# Minibinder substitutions against the GspE N-terminal domain-containing protein

The target is the type II secretion system protein GspE N-terminal domain-containing protein from the Cyanobacteriota/Melainabacteria group.

Target sequence: MEAKPVRLGELLTAAGVLRREDLNEAVQIANDTGQLIGKVLVMSGYLSKHALQVALNAQSLIRDKVVAPDLALVALAVAANQEISFEDALHQLGWVRKKETVTAKLGELLSAAGVIESSELEKALKKSEDTGQPLGSILLKSKVIDDAVLLFALDQQAAVRDGIVSREDAIRLIAAAPKNSRVTSP

Starting binder sequence: SSEEEEEERDFRKFLKKVLKILKKIKELKQQKPSKENEKKIAELQKELKEALKEWREKMQRRRARQ

A model of the two together, with the target as the first chain:
Amino acid sequence: MEAKPVRLGELLTAAGVLRREDLNEAVQIANDTGQLIGKVLVMSGYLSKHALQVALNAQSLIRDKVVAPDLALVALAVAANQEISFEDALHQLGWVRKKETVTAKLGELLSAAGVIESSELEKALKKSEDTGQPLGSILLKSKVIDDAVLLFALDQQAAVRDGIVSREDAIRLIAAAPKNSRVTSP
Amino acid sequence: SSEEEEEERDFRKFLKKVLKILKKIKELKQQKPSKENEKKIAELQKELKEALKEWREKMQRRRARQ
Repeated sequence: MEAKPVRLGELLTAAGVLRREDLNEAVQIANDTGQLIGKVLVMSGYLSKHALQVALNAQSLIRDKVVAPDLALVALAVAANQEISFEDALHQLGWVRKKETVTAKLGELLSAAGVIESSELEKALKKSEDTGQPLGSILLKSKVIDDAVLLFALDQQAAVRDGIVSREDAIRLIAAAPKNSRVTSP
Repeated sequence: SSEEEEEERDFRKFLKKVLKILKKIKELKQQKPSKENEKKIAELQKELKEALKEWREKMQRRRARQ
């Protein structure tokens, strides 16, 4: 696994979507004009808008550690070749977004925020494993949390995943979230 | 550079293998479901996973030499 920064041009050339010589020319043009490299690549005809969008998606997901760089490189090449979305290419390669990790993070956020008790979380997680149902649905059906709290927590979870909010800040915000009708423990 | 060109050639060979496997899987999925076709698809999916693993390990070894 490589620790180096993810650069758009390096992804495109490594995936075989863009020739090194064309990248070098586009970099020179971008430097001379002050325009973004991706825009120059598309306007110069070296890269389709589709391939650019796929590469930007790959870059983002590698930076967020959602997809391993080596797999993302292959998926980028597949997506450009087949003119499909980056995520569809990932799925063809056997990648699955980790629902268990997302579910565990939601439960961890809710528990750390003090919105649910550990025993309630444990029961809901077991039922989620047994039935395949999302943790949030189980918590709502059992009336452990209300829908306003769940929706806010899901928004915060997405914000943590996207790097907008730290995990610690998300927990604090969930604990302080406005509620329609709060069901609190004794 | 010649090292980058060698990597590009290696990747393109690997990519052709991946695309070939994916095409076979797609064709089998378009046929009527059968136990034989499901078994063939599972074998192709295992082949794909092994190819991806071997490629990843090859690249890790090459980078470790630098």

All structures and changes in binding described here are computational predictions, and none has been checked by experiment.

## Helix 1 near target Ala77 and Val78

Changing the binder's Leu15 to Tyr is predicted to weaken binding greatly. In the starting design, this leucine on helix 1 rests against target Ala77. With tyrosine, the binder cannot be placed reliably on the target, so its new contacts are unknown. A rigid ring with a polar hydroxyl may be too large for the space over the alanine.

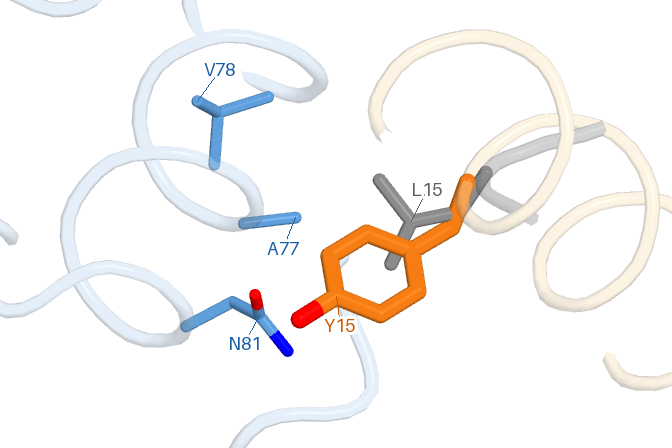
Binder Leu15 to Tyr, laid onto the earlier pose near target Ala77, Val78 and Asn81, with the old side chain gray, the new one orange and target residues blue. In every panel, a dashed line is a polar contact in that particular model; a bond that most other predictions lack is treated as absent in the text.

Leu19 to Val, one turn along the same helix, is expected to reduce affinity sharply. The leucine lies against target Val78 and Asn81, whereas the valine variant has no dependable binding arrangement. Valine is also nonpolar, but it is shorter and less favorable in a helix, so it may fail to reach this surface.

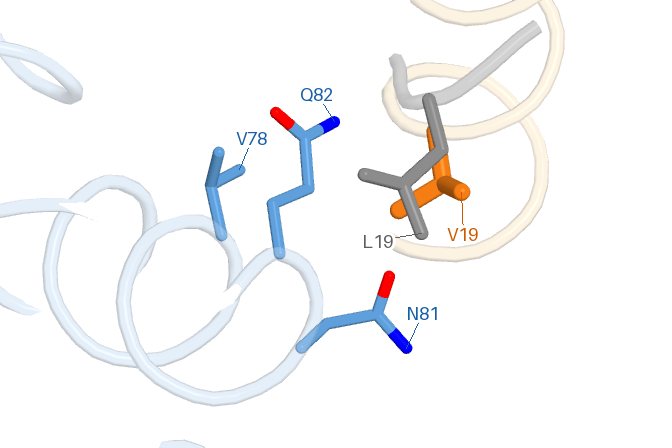
Binder Leu19 to Val, with target Val78, Asn81 and Gln82.

## Polar positions on the two helices

With Glu8 to Thr, predicted binding is stronger. The glutamate, early in helix 1, only grazes target Thr13 and Arg20, and the threonine makes no lasting contact, so the contacts do not explain the gain. Removing a negative charge from a stretch crowded with glutamates may help the binder's own helix. This variant becomes the best design so far.

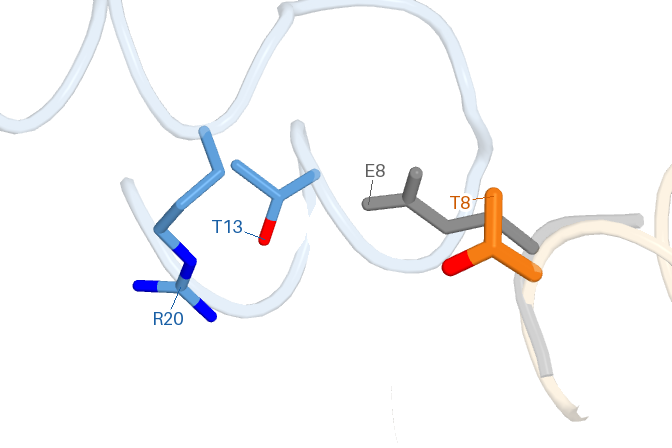
Binder Glu8 to Thr, with target Thr13 and Arg20.

Lys49 to Gln, on helix 2, is expected to enhance affinity further. The lysine has no persistent partner on the target, while the glutamine forms a hydrogen bond to the backbone of target Leu93. A neutral amide is well suited to pairing with exposed backbone, and this bond plausibly accounts for the gain. Gln49 is carried forward with Thr8.

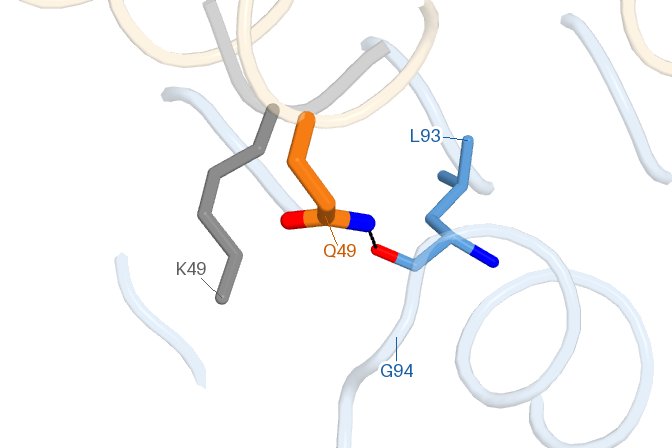
Binder Lys49 to Gln, with target Leu93 and Gly94.

## Helix 2 and target Leu93

Computed binding goes down steeply with Leu52 to Pro. The leucine sits against target Leu93, whereas the proline lies against target Asp70, Leu71 and Val74. Elsewhere, binder Phe11 trades target Val74 for Leu73, the Gln49 hydrogen bond disappears, and the salt bridge to target Asp70 passes from binder Arg63 to Arg56. Proline lacks the backbone NH needed within a helix, so it probably distorts helix 2 in a way the new contacts cannot offset.

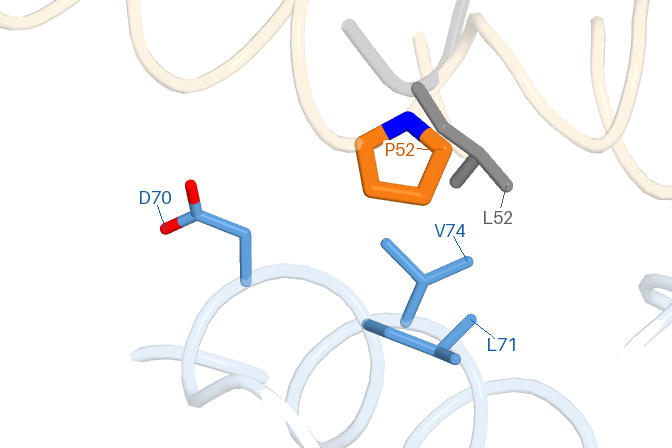
Binder Leu52 to Pro, with the old binder laid onto the new pose near target Asp70, Leu71 and Val74.

Leu48 to Tyr underperforms in silico by a wide margin. Binder Leu48 also leans on target Leu93, and with tyrosine in its place the position of the binder becomes uncertain. The aromatic ring may not fit where the two leucines meet.

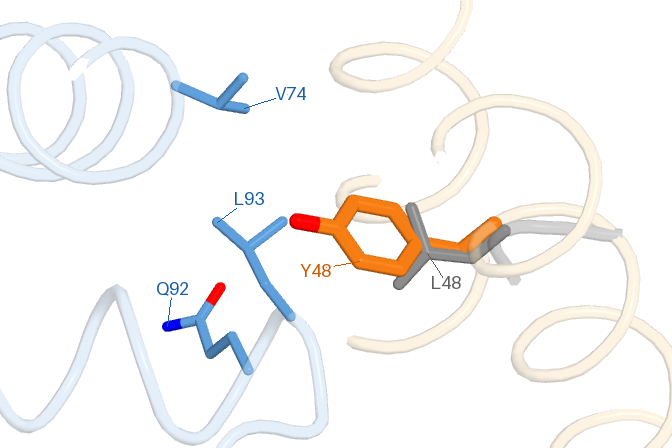
Binder Leu48 to Tyr, laid onto the earlier pose near target Val74, Gln92 and Leu93.

Leu48 to Ile is predicted to weaken binding, though less severely. Isoleucine keeps the contact with target Leu93, and binder Phe11 adds one with target Leu73, so no lost contact explains the result. Since the two residues are alike in size and hydrophobicity, isoleucine's branching near the backbone may give a poorer fit or a less stable helix.

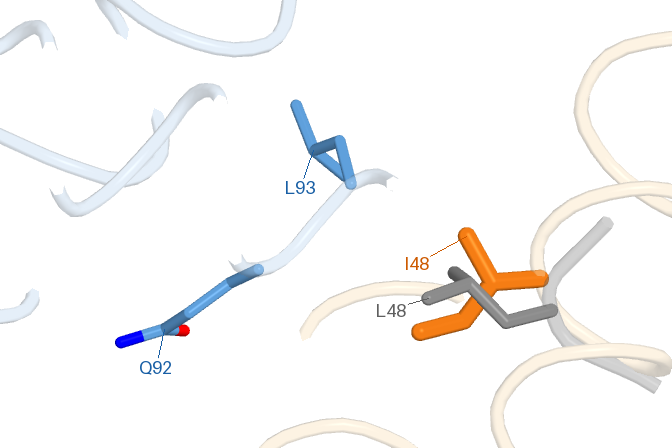
Binder Leu48 to Ile, with target Gln92 and Leu93.

For a variant combining Leu15 to Met, Leu52 to Ala and Arg63 to Gln, predicted binding is much weaker. The original residues provide nonpolar contacts with target Ala77 and Leu93 and the salt bridge to target Asp70, respectively. No trustworthy pose emerges for the variant. Methionine is more flexible, alanine much smaller and glutamine uncharged, so any of them could contribute, and their effects cannot be separated.

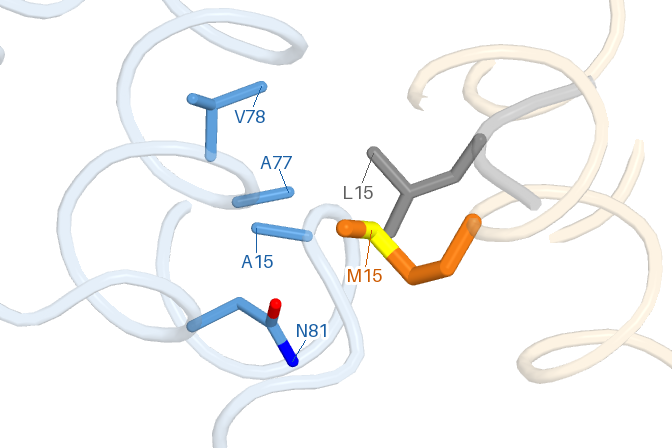
Binder Leu15 to Met, with target Ala15, Ala77, Val78 and Asn81.

Leu48 to Gln is expected to reduce affinity substantially. The glutamine still touches target Leu93, and binder Phe11 again reaches target Leu73, but binder Leu52 loses its hold on target Leu93. A polar amide probably pairs poorly with this hydrophobic side chain and loosens the neighboring packing. Taken with tyrosine and isoleucine, this suggests that both shape and nonpolar character matter at position 48.

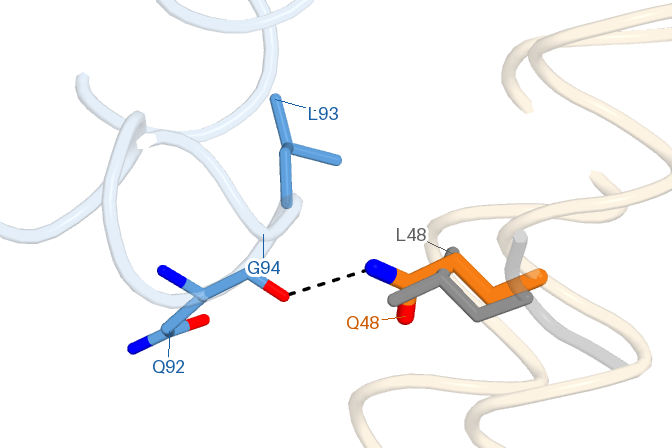
Binder Leu48 to Gln, with target Gln92, Leu93 and Gly94.

## The surface around target Val74

When Phe14 to Tyr, Val18 to Arg and Arg63 to Phe are made together, computed binding goes down markedly. Beforehand, Phe14 covers target Val74, Val18 brushes target Val78 and Leu93, and Arg63 pairs with target Asp70. The variant adopts a different pose: Tyr14 meets target Thr33, Arg18 lies along target Ile29 and Asp32 and forms a salt bridge with the latter, and Phe63 finds no regular partner. A charge facing the original nonpolar patch could drive this move, although no substitution is tested alone.

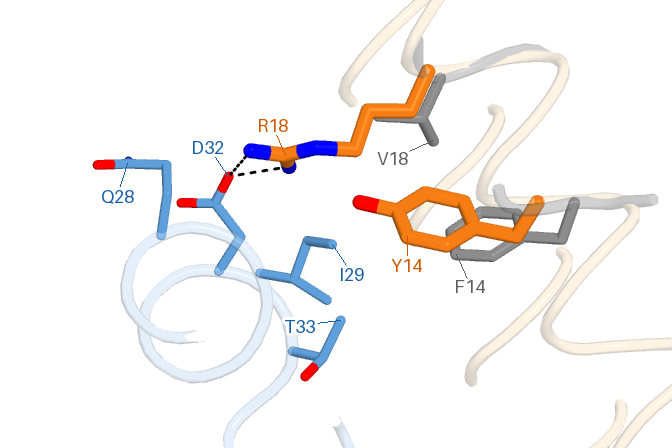
Binder Val18 to Arg and Phe14 to Tyr, with the old binder laid onto the new pose near target Gln28, Ile29, Asp32 and Thr33.

The combination of Glu4 to Asp, Phe14 to Met and Val18 to Met also strongly underperforms in silico. It alters the residue that forms a salt bridge with target Arg20, along with the helix 1 pair near target Val74 and Val78. The resulting complex is too uncertain for contacts to be assigned. Aspartate has less reach than glutamate, and methionine needs more room than valine, but the cause remains unresolved.

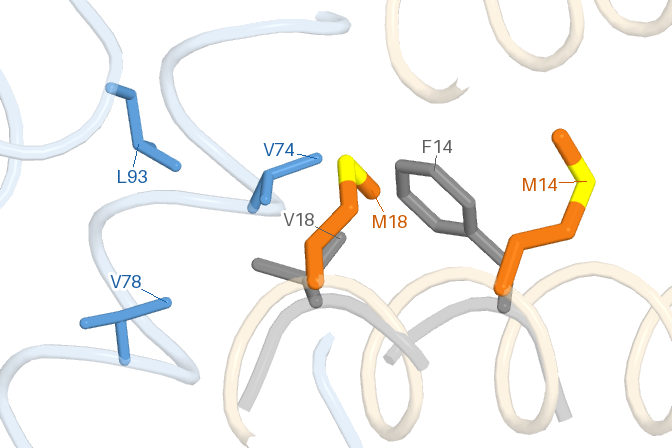
Binder Val18 to Met and Phe14 to Met, laid onto the earlier pose near target Val74, Val78 and Leu93.

Leu52 to Trp is predicted to weaken binding considerably. Where leucine contacts target Leu93, tryptophan spreads over target Leu71, Val74 and Leu93 and hydrogen-bonds to the Leu93 backbone. The pose shifts, however. Despite some new packing along helix 1, binder Glu4 loses its salt bridge to target Arg20, and binder Phe11 leaves target Ala15 and Ala77. The large ring appears to gain local contacts by displacing the rest of the binder.

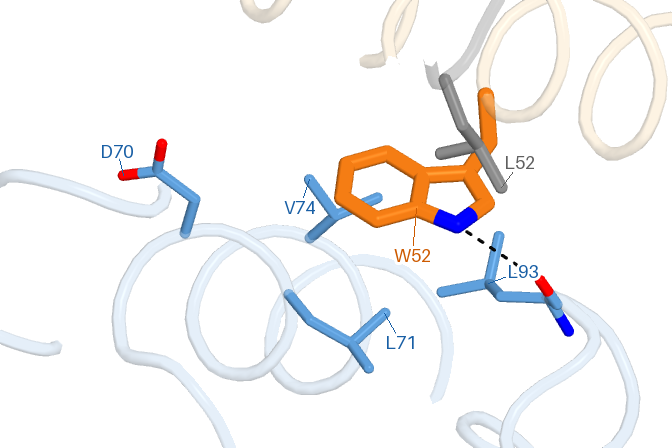
Binder Leu52 to Trp, with target Asp70, Leu71, Val74 and Leu93.

Phe14 to Val outperforms the best design so far in silico. Valine gives up the phenylalanine's contact with target Val74, and the salt bridge from binder Arg63 to target Asp70 is lost as well. In exchange, binder Val18 settles onto target Val74, binder Phe11 reaches target Leu73, and binder Leu52 reaches target Leu71. Removing the ring may let these neighbors sit closer. Val14 is retained.

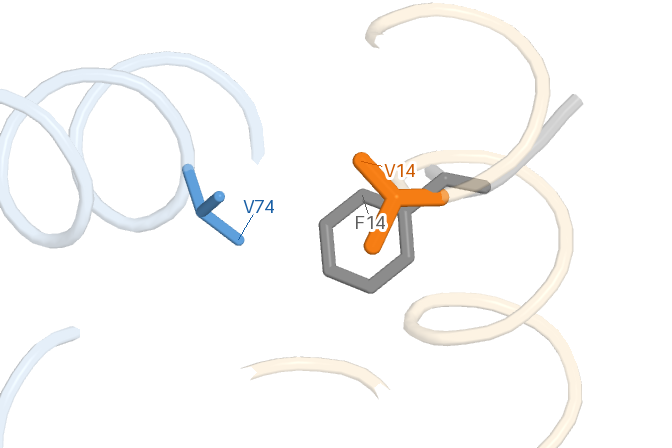
Binder Phe14 to Val, with target Val74.

Together, Thr8 to Gln, Trp55 to Phe and Arg56 to Ala are expected to enhance affinity. Unlike the threonine, Gln8 reaches the target, hydrogen-bonding to the backbone of Thr13 and Ala14. On helix 2, Phe55 lacks the tryptophan's hydrogen bond to the backbone of target Asp70, but keeps the packing there and extends it to target Val74. Ala56 only skims target Asp70, which the arginine lay against, and the salt bridge from binder Arg63 returns. The new backbone bonds and nonpolar contact are both plausible contributors, though no single substitution can be credited. All three are carried forward.

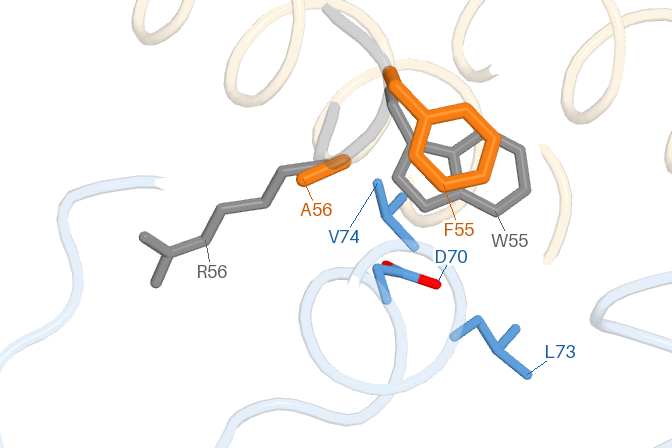
Binder Trp55 to Phe and Arg56 to Ala, with target Asp70, Leu73 and Val74.

## Binder side chains near the middle of each helix

With Leu48 to Trp, predicted binding is far weaker. The leucine's contact with target Leu93 gives way to a complex with no well-defined arrangement. As with tyrosine, the likely difficulty is an aromatic side chain too bulky for this position.

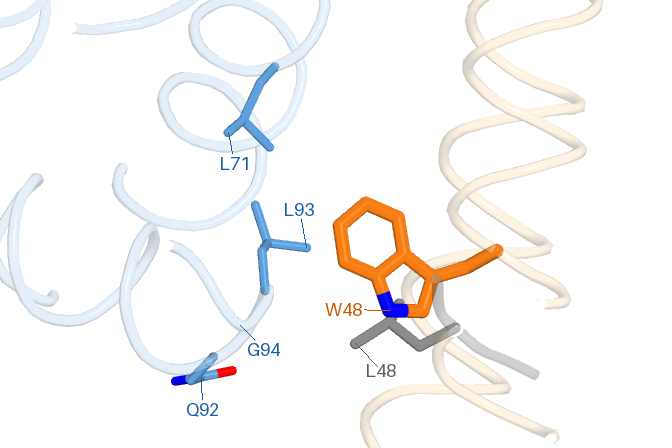
Binder Leu48 to Trp, with target Leu71, Gln92, Leu93 and Gly94.

Leu15 to Tyr, now made in the best design so far, is again expected to reduce affinity greatly. Leucine still rests on target Ala77, and tyrosine again leaves the binder's placement in doubt. The intervening substitutions, including the smaller residue at position 14, apparently do not make room for the ring.

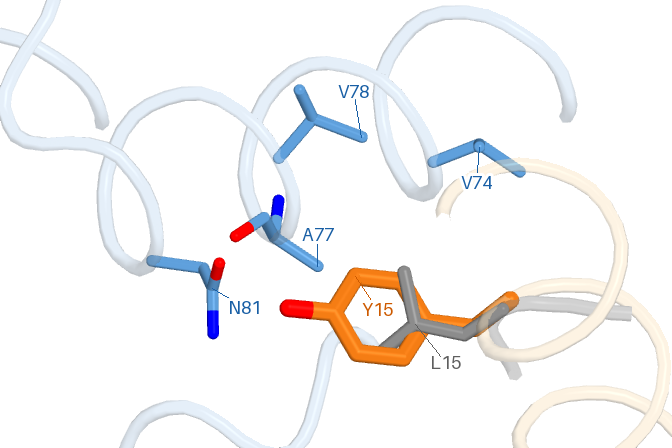
Binder Leu15 to Tyr, laid onto the earlier pose near target Val74, Ala77, Val78 and Asn81.

Computed binding is essentially unchanged by Lys20 to Glu on helix 1. Neither residue engages the target consistently, which probably explains why reversing the charge matters so little. Lys20 stays in place.

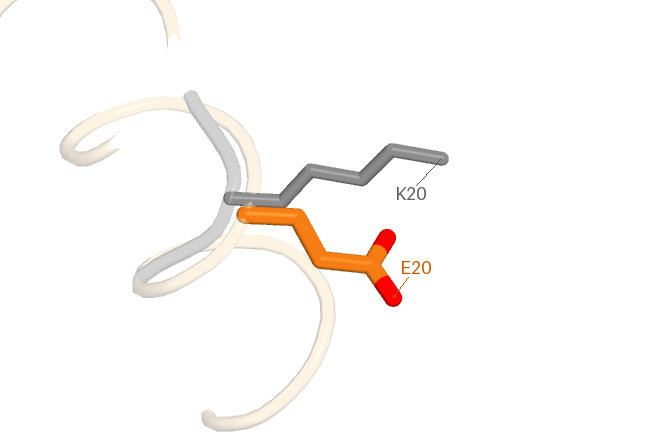
Binder Lys20 to Glu, with no target residue close enough to be drawn.

## The complex as a whole

The best design overall differs from the start by Glu8 to Gln, Phe14 to Val, Lys49 to Gln, Trp55 to Phe and Arg56 to Ala. Its predicted binding is much stronger than that of the starting design, and its interface is modelled with confidence.

Final binder sequence: SSEEEEEQRDFRKVLKKVLKILKKIKELKQQKPSKENEKKIAELQKELQEALKEFAEKMQRRRARQ

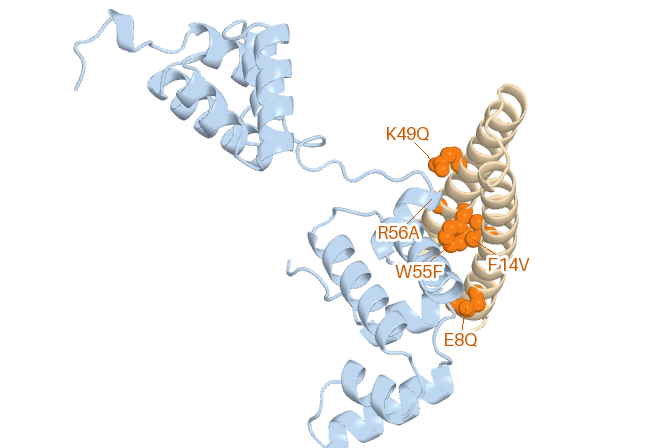
The final complex, with the target pale blue, the binder pale orange and the side chains that differ from the start as orange spheres.

The predictions favor a closely fitted nonpolar center. On helix 1, binder Phe11 covers target Ala15, Leu73, Val74 and Ala77, while Val18 meets target Val74. Binder Leu15, Leu19 and Leu22 run along target Ala77, Val78, Asn81 and Gln92. On helix 2, Leu48 and Leu52 hold target Leu93, with Leu52 and Phe55 also against target Val74. Leucine is preferred over every alternative tried at binder positions 15, 19, 48 and 52, and the smaller valine is preferred to phenylalanine at 14.

Around this center, the predictions favor glutamines at binder positions 8 and 49 that bond to target backbone, although only Gln49 is tested alone. Binder Glu4 pairs with target Arg20, while binder Met59 and Arg63 meet target Asp70. The Arg63 salt bridge appears dispensable, since one improved variant lacks it.

The predictions argue against large aromatic residues at binder positions 15, 48 and 52, a shorter side chain at 19, a polar or β-branched one at 48, and proline at 52. Added contacts are no advantage in these models when they come with a displaced binder or a disturbed helix.